# Nanobody mutations against a bacterial glycosyltransferase 2-like protein

The target is a bacterial glycosyltransferase 2-like domain-containing protein.

Target sequence: MSILILTFNEEKNLPACLKAIAWCDDIVVVDSFSDDRTVEIAENLGVHVYQRQFDNFASQRNFALANCKFKHEWVFHLDADEIITDELKSEMEREIENAKVDAFRVPSKMIMFGKWLRFSGMYPAYQVRLGRVGVLRFKQVGHGQREDMDASRVGTLKNPYLHYSFSRGFEDWFTKHNYYSTLEAVEGLKIVEKNSIDWGGMLSIGEPTRRRRALKDVAVRLPFRPMLRFLYIYILRRGFLDGTAGFTYCLLISIYEYMITLKMKELR

Starting nanobody: QLQLVESGGGLVQAGGSMRLSCAASRNIDGLEVGWHRQAPGKQRELVAKIYSDKTKYADSVKGRFTISRDNTKNTVYLQMNSLKVEDTAVYYCAASPRNEPYQYWGQGTQVTVSS

This is the structural model for those sequences.
Amino acid sequence: MSILILTFNEEKNLPACLKAIAWCDDIVVVDSFSDDRTVEIAENLGVHVYQRQFDNFASQRNFALANCKFKHEWVFHLDADEIITDELKSEMEREIENAKVDAFRVPSKMIMFGKWLRFSGMYPAYQVRLGRVGVLRFKQVGHGQREDMDASRVGTLKNPYLHYSFSRGFEDWFTKHNYYSTLEAVEGLKIVEKNSIDWGGMLSIGEPTRRRRALKDVAVRLPFRPMLRFLYIYILRRGFLDGTAGFTYCLLISIYEYMITLKMKELR
Amino acid sequence: QLQLVESGGGLVQAGGSMRLSCAASRNIDGLEVGWHRQAPGKQRELVAKIYSDKTKYADSVKGRFTISRDNTKNTVYLQMNSLKVEDTAVYYCAASPRNEPYQYWGQGTQVTVSS
């Protein structure tokens, strides 16, 4: 199988990421014009680097799938702050041999303070990461991407990769969430200003998508969202079982909700 | 959607000075803003970036260029002094959350340094 990595200023993470996939004979990097040592690190390890201006994650992946040379039919989509485990490698090699599907969703383990956030991270959290180079494509969803593929063509792998989502530190985390909370506040205000709630959808038993949408619209309007978010993840989702890391994560997410709430109030 | 508009480019003699401006369509507080340049036949490279009151400069421009911001005008400036012919390029303003790929780019402004 081939591996695709998208990079931007990942000089600190990329060495460990590449070390874990040293067994792979076809590593492709698409870089968004990094201004640190990211490209140098990849090239010193003999990895071919393509450069493309970033617009969104889906377009960047689709560019790579269409325009980069891959040695193998199957491509694993890896982020620079992620580690492929030996168990996942073995499972992928086995499952692609006679696959009846065109892609696989893969669970991730979110790691904070060296601890797996099993409950507060809501494991298993799946993303489609492995797919046939000629078939799998992506569509933009929010600030990320989703596979552009019928669910019947997607298999599920059992073994996870590791995701070190706090690897850039808390200054970075707060900076990003300050920016994203502004965007979320604008979107949340649009929902509240519509001044319509699908009350029938909330009570719908046979229409889970409609019910989920209606409940989400109500949730944006709820008072004390930061405290409700904390109680949901920490108590109901049993985040307290993840120890100090679980508490810290739940609190950070609640702080994010509070940032959104304050910014919505400021925009009114 | 955030829009960035560069201005201030043009022709200047070597050793001269020029100031580029990047006007943003909305508040840029909380964003990292950078000036990039692309000389003919070369890859685009970072010149200077600013986040809050923290700055970083390419080694080739240290001591000659100064990046600054005016939050009341949503504008980022690049003061370029002691210009060299090697500084000839199209200069682009770009913005993103810190440590994210630059998501917003201006159209660019040409800077030509003649000997």

All structures, and all verdicts on whether binding rises, falls or holds, are computed rather than measured.

## 1. Y102I

Binder Y102, in the CDR3 loop, rests against target F8. What happens if it becomes isoleucine?

Prediction: The mutant is predicted to bind worse, so the starting nanobody remains the working design. No reliable pose emerges, but an aromatic ring may suit F8 better than a branched chain does.

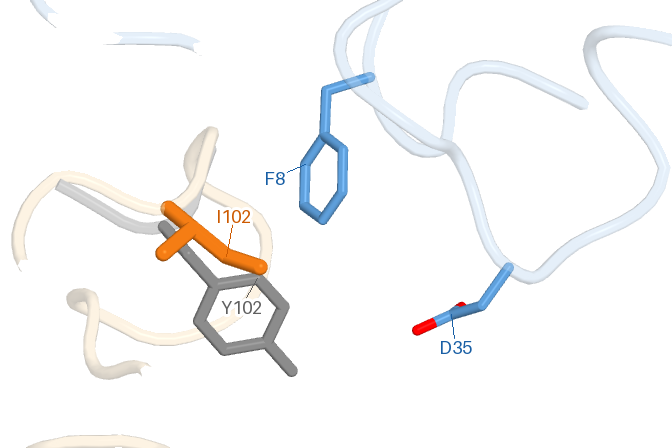
Y102I near target F8 and D35, with the old side chain gray, the new one orange and target residues blue. These views use one predicted model apiece and draw its polar contacts as dashes; the text follows the consensus of the predictions, so the two can differ.

## 2. Y51D, E100D and Y102R

Binder Y51 in CDR2 contacts target T175, binder E100 salt-bridges to target K176 and hydrogen-bonds to Y180, and binder Y102 meets target F8. What if all three change?

Prediction: Worse binding is predicted, and the mutations are dropped. The binding geometry is uncertain, and no single mutation can be blamed.

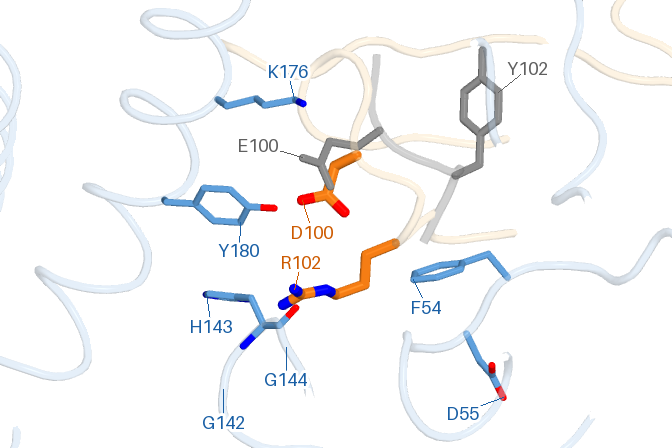
Y102R and E100D, overlaid on the working design's pose, with target residues including F54, K176 and Y180.

## 3. Y104R

Binder Y104 in CDR3 only grazes target Y179. How does arginine fare there?

Prediction: It is predicted to bind worse, so Y104 stays. The mutant cannot be placed with confidence, and so faint an original contact does not explain the loss.

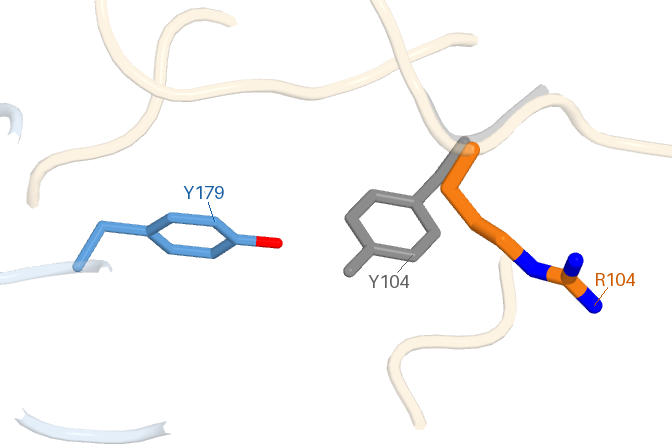
Y104R beside target Y179.

## 4. P101H

Binder P101 in CDR3 nestles against target F8, S32 and F54. What does histidine do here?

Prediction: Modelled binding worsens, and proline is kept. No dependable pose is found; histidine may be too bulky, or the loop may need proline's rigidity.

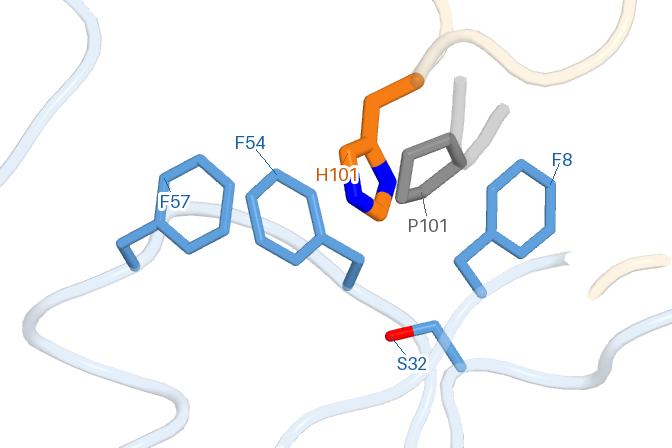
P101H among target F8, S32, F54 and F57.

## 5. Y102D

What if binder Y102, lying against target F8, becomes aspartate?

Prediction: This mutant is also predicted to bind worse and is set aside. Its placement is unresolved, but every replacement at this position removes the ring, suggesting that aromatic packing matters.

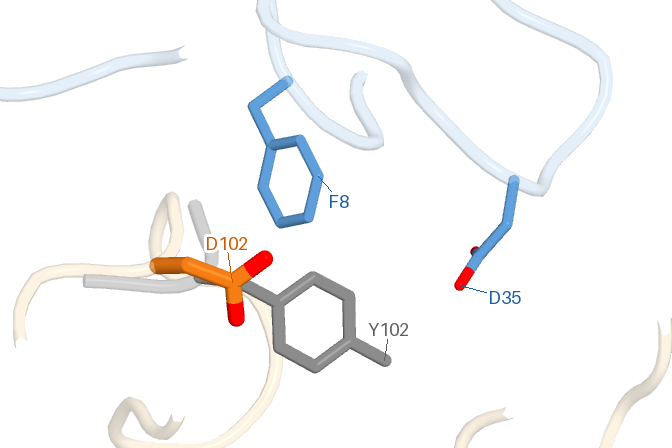
Y102D near target F8 and D35.

## 6. R98Y

Binder R98 in CDR3 forms a salt bridge with target E171. What follows from swapping it for tyrosine?

Prediction: The mutant is predicted to bind far better and becomes the working design. Y98 lies against target T175, and binder N99 gains a backbone hydrogen bond to target K176. The loop may fit this helix better without the long arginine.

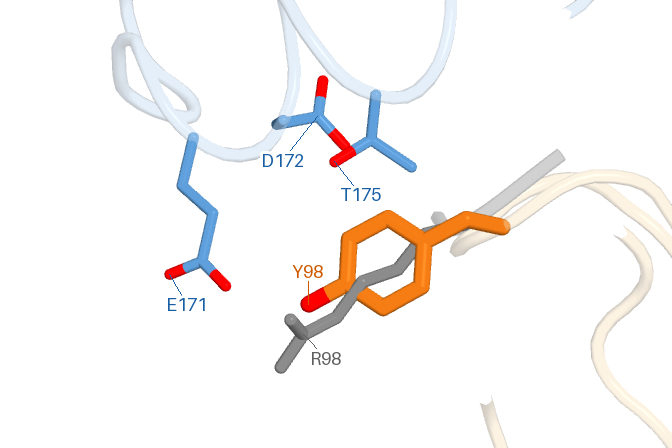
R98Y with target E171, D172 and T175.

## 7. K49A

Binder K49 in CDR2 presses against target D35 and forms a salt bridge with it. What is the effect of alanine?

Prediction: Far worse binding is expected, so K49 is retained. There is no trustworthy pose, but a methyl group cannot replace lysine's reach or charge, probably leaving D35 without a key partner.

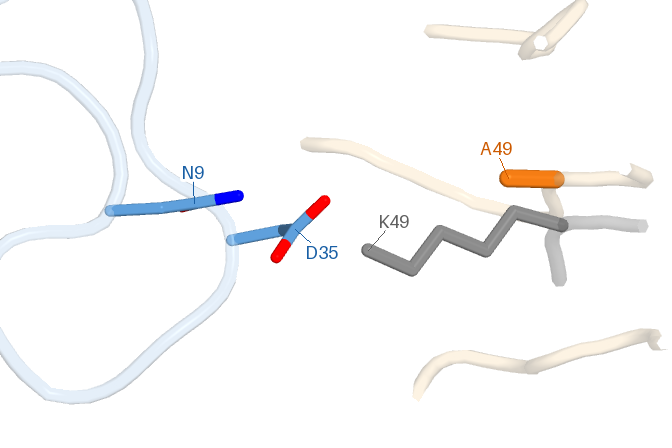
K49A near target N9 and D35.

## 8. K56R, N99Q and P101S

Binder K56 in CDR2 bonds to target D35's backbone and charged side chain. Binder N99 hydrogen-bonds to target R168, D172 and K176, while binder P101 contacts target F8 and F54. How does changing all three turn out?

Prediction: The combination is predicted to bind far worse and is discarded. Its contacts cannot be reliably assigned. Losing proline would fit mutant 4, though that effect is not isolated here.

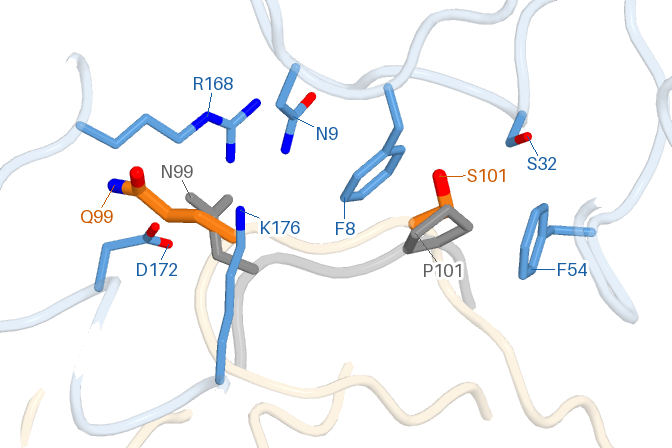
N99Q and P101S with target residues including F8, F54, R168, D172 and K176.

## 9. K54R

Binder K54 in CDR2 salt-bridges to target E171. How does arginine compare?

Prediction: Computed binding is about the same, and the working design keeps lysine. R54 makes the same bridge, so either positive side chain seems to serve.

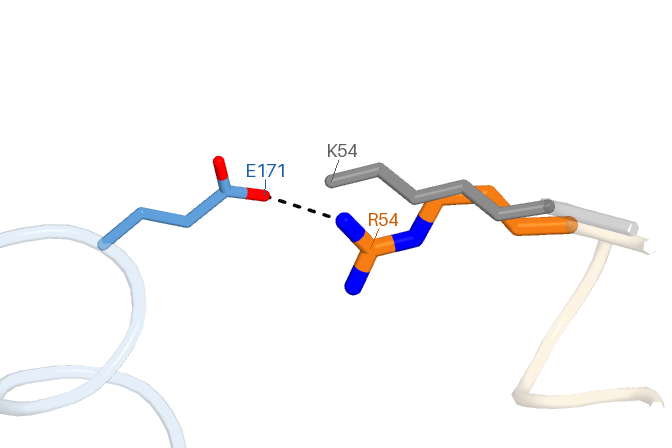
K54R beside target E171.

## 10. K54F

And if binder K54, paired with target E171, becomes phenylalanine?

Prediction: This mutant is predicted to bind far worse, and lysine again stays. F54 finds no lasting target contact, and binder K56 loses both its bonds to target D35. Removing one charge pair may unsettle the neighboring part of CDR2.

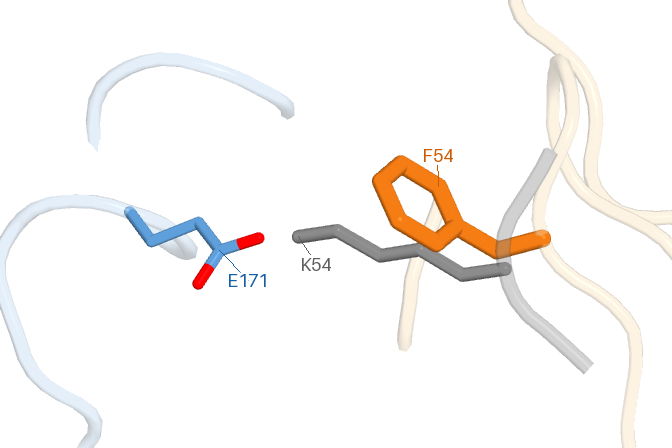
K54F beside target E171.

## 11. E32V, N99G and E100M

Binder E32 in CDR1 has no consistent target contact. Binder N99 hydrogen-bonds to target R168, D172 and K176, and binder E100 touches target K176 and hydrogen-bonds to Y180. What comes of replacing them together?

Prediction: Better binding is predicted, and all three mutations enter the working design. V32 still lacks a stable contact, G99 grazes target K176, and M100 brushes target F8 and Y180. Binder framework residue Q43 gains hydrogen bonds to target E43 and the V49 backbone, plus packing against Q51.

Meanwhile, binder L31 and Y51 lose their packing against target Y179 and T175, respectively, and binder K56 loses its salt bridge. A shift toward framework contacts may explain the gain, which cannot be credited to one mutation.

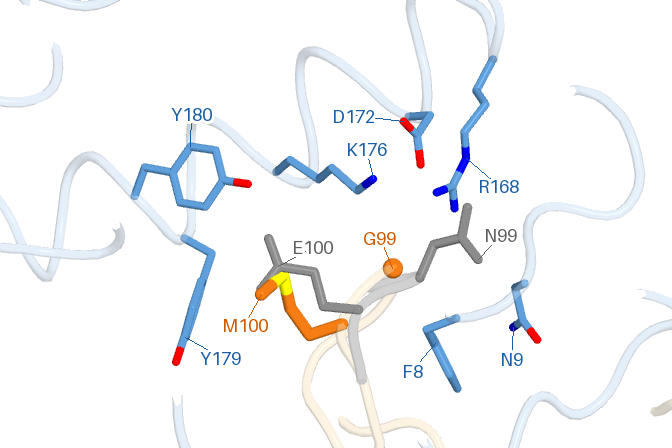
N99G and E100M with target residues including F8, D172, K176 and Y180.

## 12. P97F, M100F and Q103V

In the binder's CDR3, P97 rests on target Y179, M100 brushes target F8 and Y180, and Q103 makes a backbone hydrogen bond to target Q53. What do two phenylalanines and a valine change?

Prediction: Binding is expected to stay roughly level, so none is adopted. F97 still meets target Y179, F100 packs against target K176, Y179 and Y180, and V103 keeps the backbone bond while touching target F54. Binder Q43 also reaches target V39. Why the added packing brings no gain is unclear.

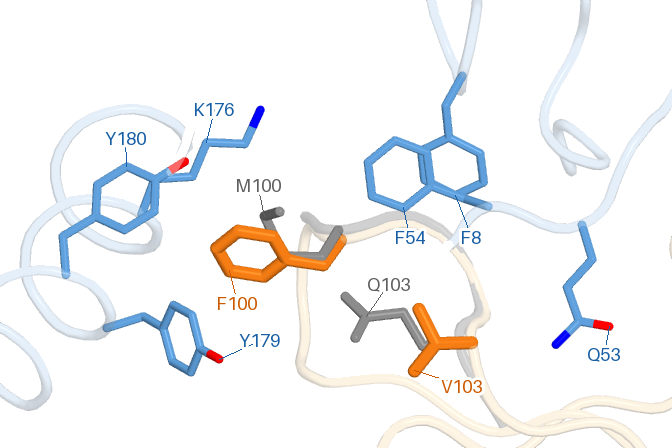
M100F and Q103V with target F8, Q53, F54, K176, Y179 and Y180.

## 13. K56R, Y98D and G99E

Binder K56 now skims target D35 and D36, binder Y98 lies on target T175, and binder G99 grazes target K176. What happens with arginine and two acidic residues?

Prediction: Predicted binding hardly changes, and the working design stands. R56 hydrogen-bonds to target D35's backbone, and D98 keeps the T175 contact. E99 packs against target T175 and K176 and salt-bridges to R168, but sits near the target's negative D172. Attraction and repulsion may cancel.

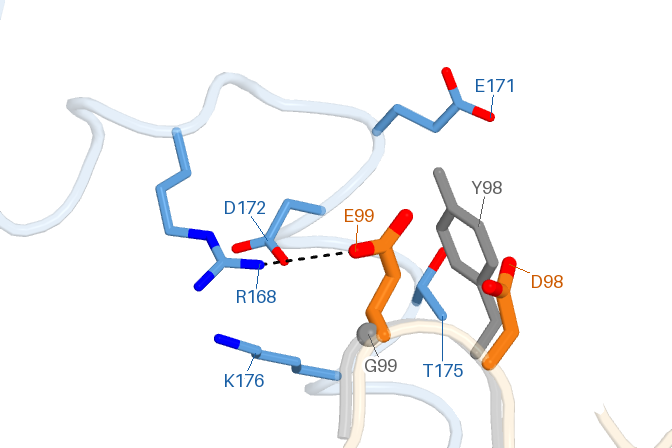
G99E and Y98D with target R168, E171, D172, T175 and K176.

## 14. S96G

Binder S96 in CDR3 makes no sustained contact with the target. What does glycine do in its place?

Prediction: The mutant is predicted to bind better and becomes the working design. G96 has no regular contact either, but binder Q103 gains a hydrogen bond to target Y179, and binder Q43 packs against target V39. Glycine's flexibility may let the loop settle differently.

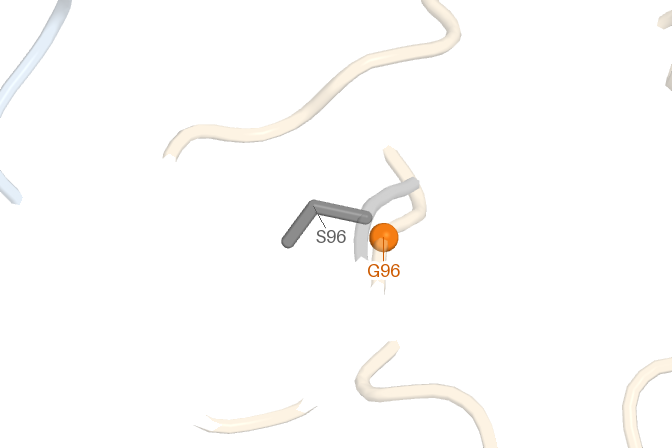
S96G, with no target residue close enough to be drawn.

## What does this target want from a binder?

The best design carries E32V, S96G, R98Y, N99G and E100M, and is predicted to bind far better than the start, with a confidently modelled interface.

Final sequence: QLQLVESGGGLVQAGGSMRLSCAASRNIDGLVVGWHRQAPGKQRELVAKIYSDKTKYADSVKGRFTISRDNTKNTVYLQMNSLKVEDTAVYYCAAGPYGMPYQYWGQGTQVTVSS

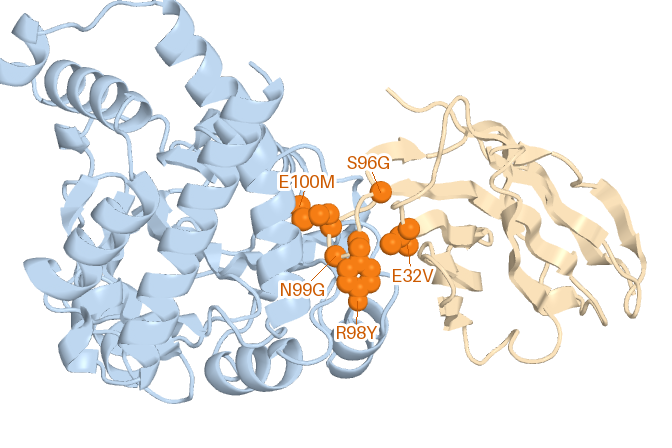
The final complex, with the target pale blue, the binder pale orange and side chains that differ from the start as orange spheres.

The predictions favor a CDR3 with proline at 101 against target F8, S32 and F54, and tyrosines at 102 and 104. In the final model, Y102 hydrogen-bonds to target D35, so its hydroxyl may matter as well as its ring. At binder position 98, tyrosine against target E171 and T175 is preferred to arginine, although aspartate is tolerated in one combination. Glycine suits binder position 96, and hydrophobic M100 lies along target K176 and Y179.

In CDR2, they favor positive charge: K49 facing target D35, and lysine or arginine at 54, although its bridge to target E171 is not among the final contacts. The binder's framework extends the interface through polar Q43 and R44 near target Q51, L46 on target D35, and W105 on target F33 and Q53.

The predictions argue against removing those CDR2 charges, replacing binder P101, Y102 or Y104, or assuming that extra hydrophobic contacts alone improve a design.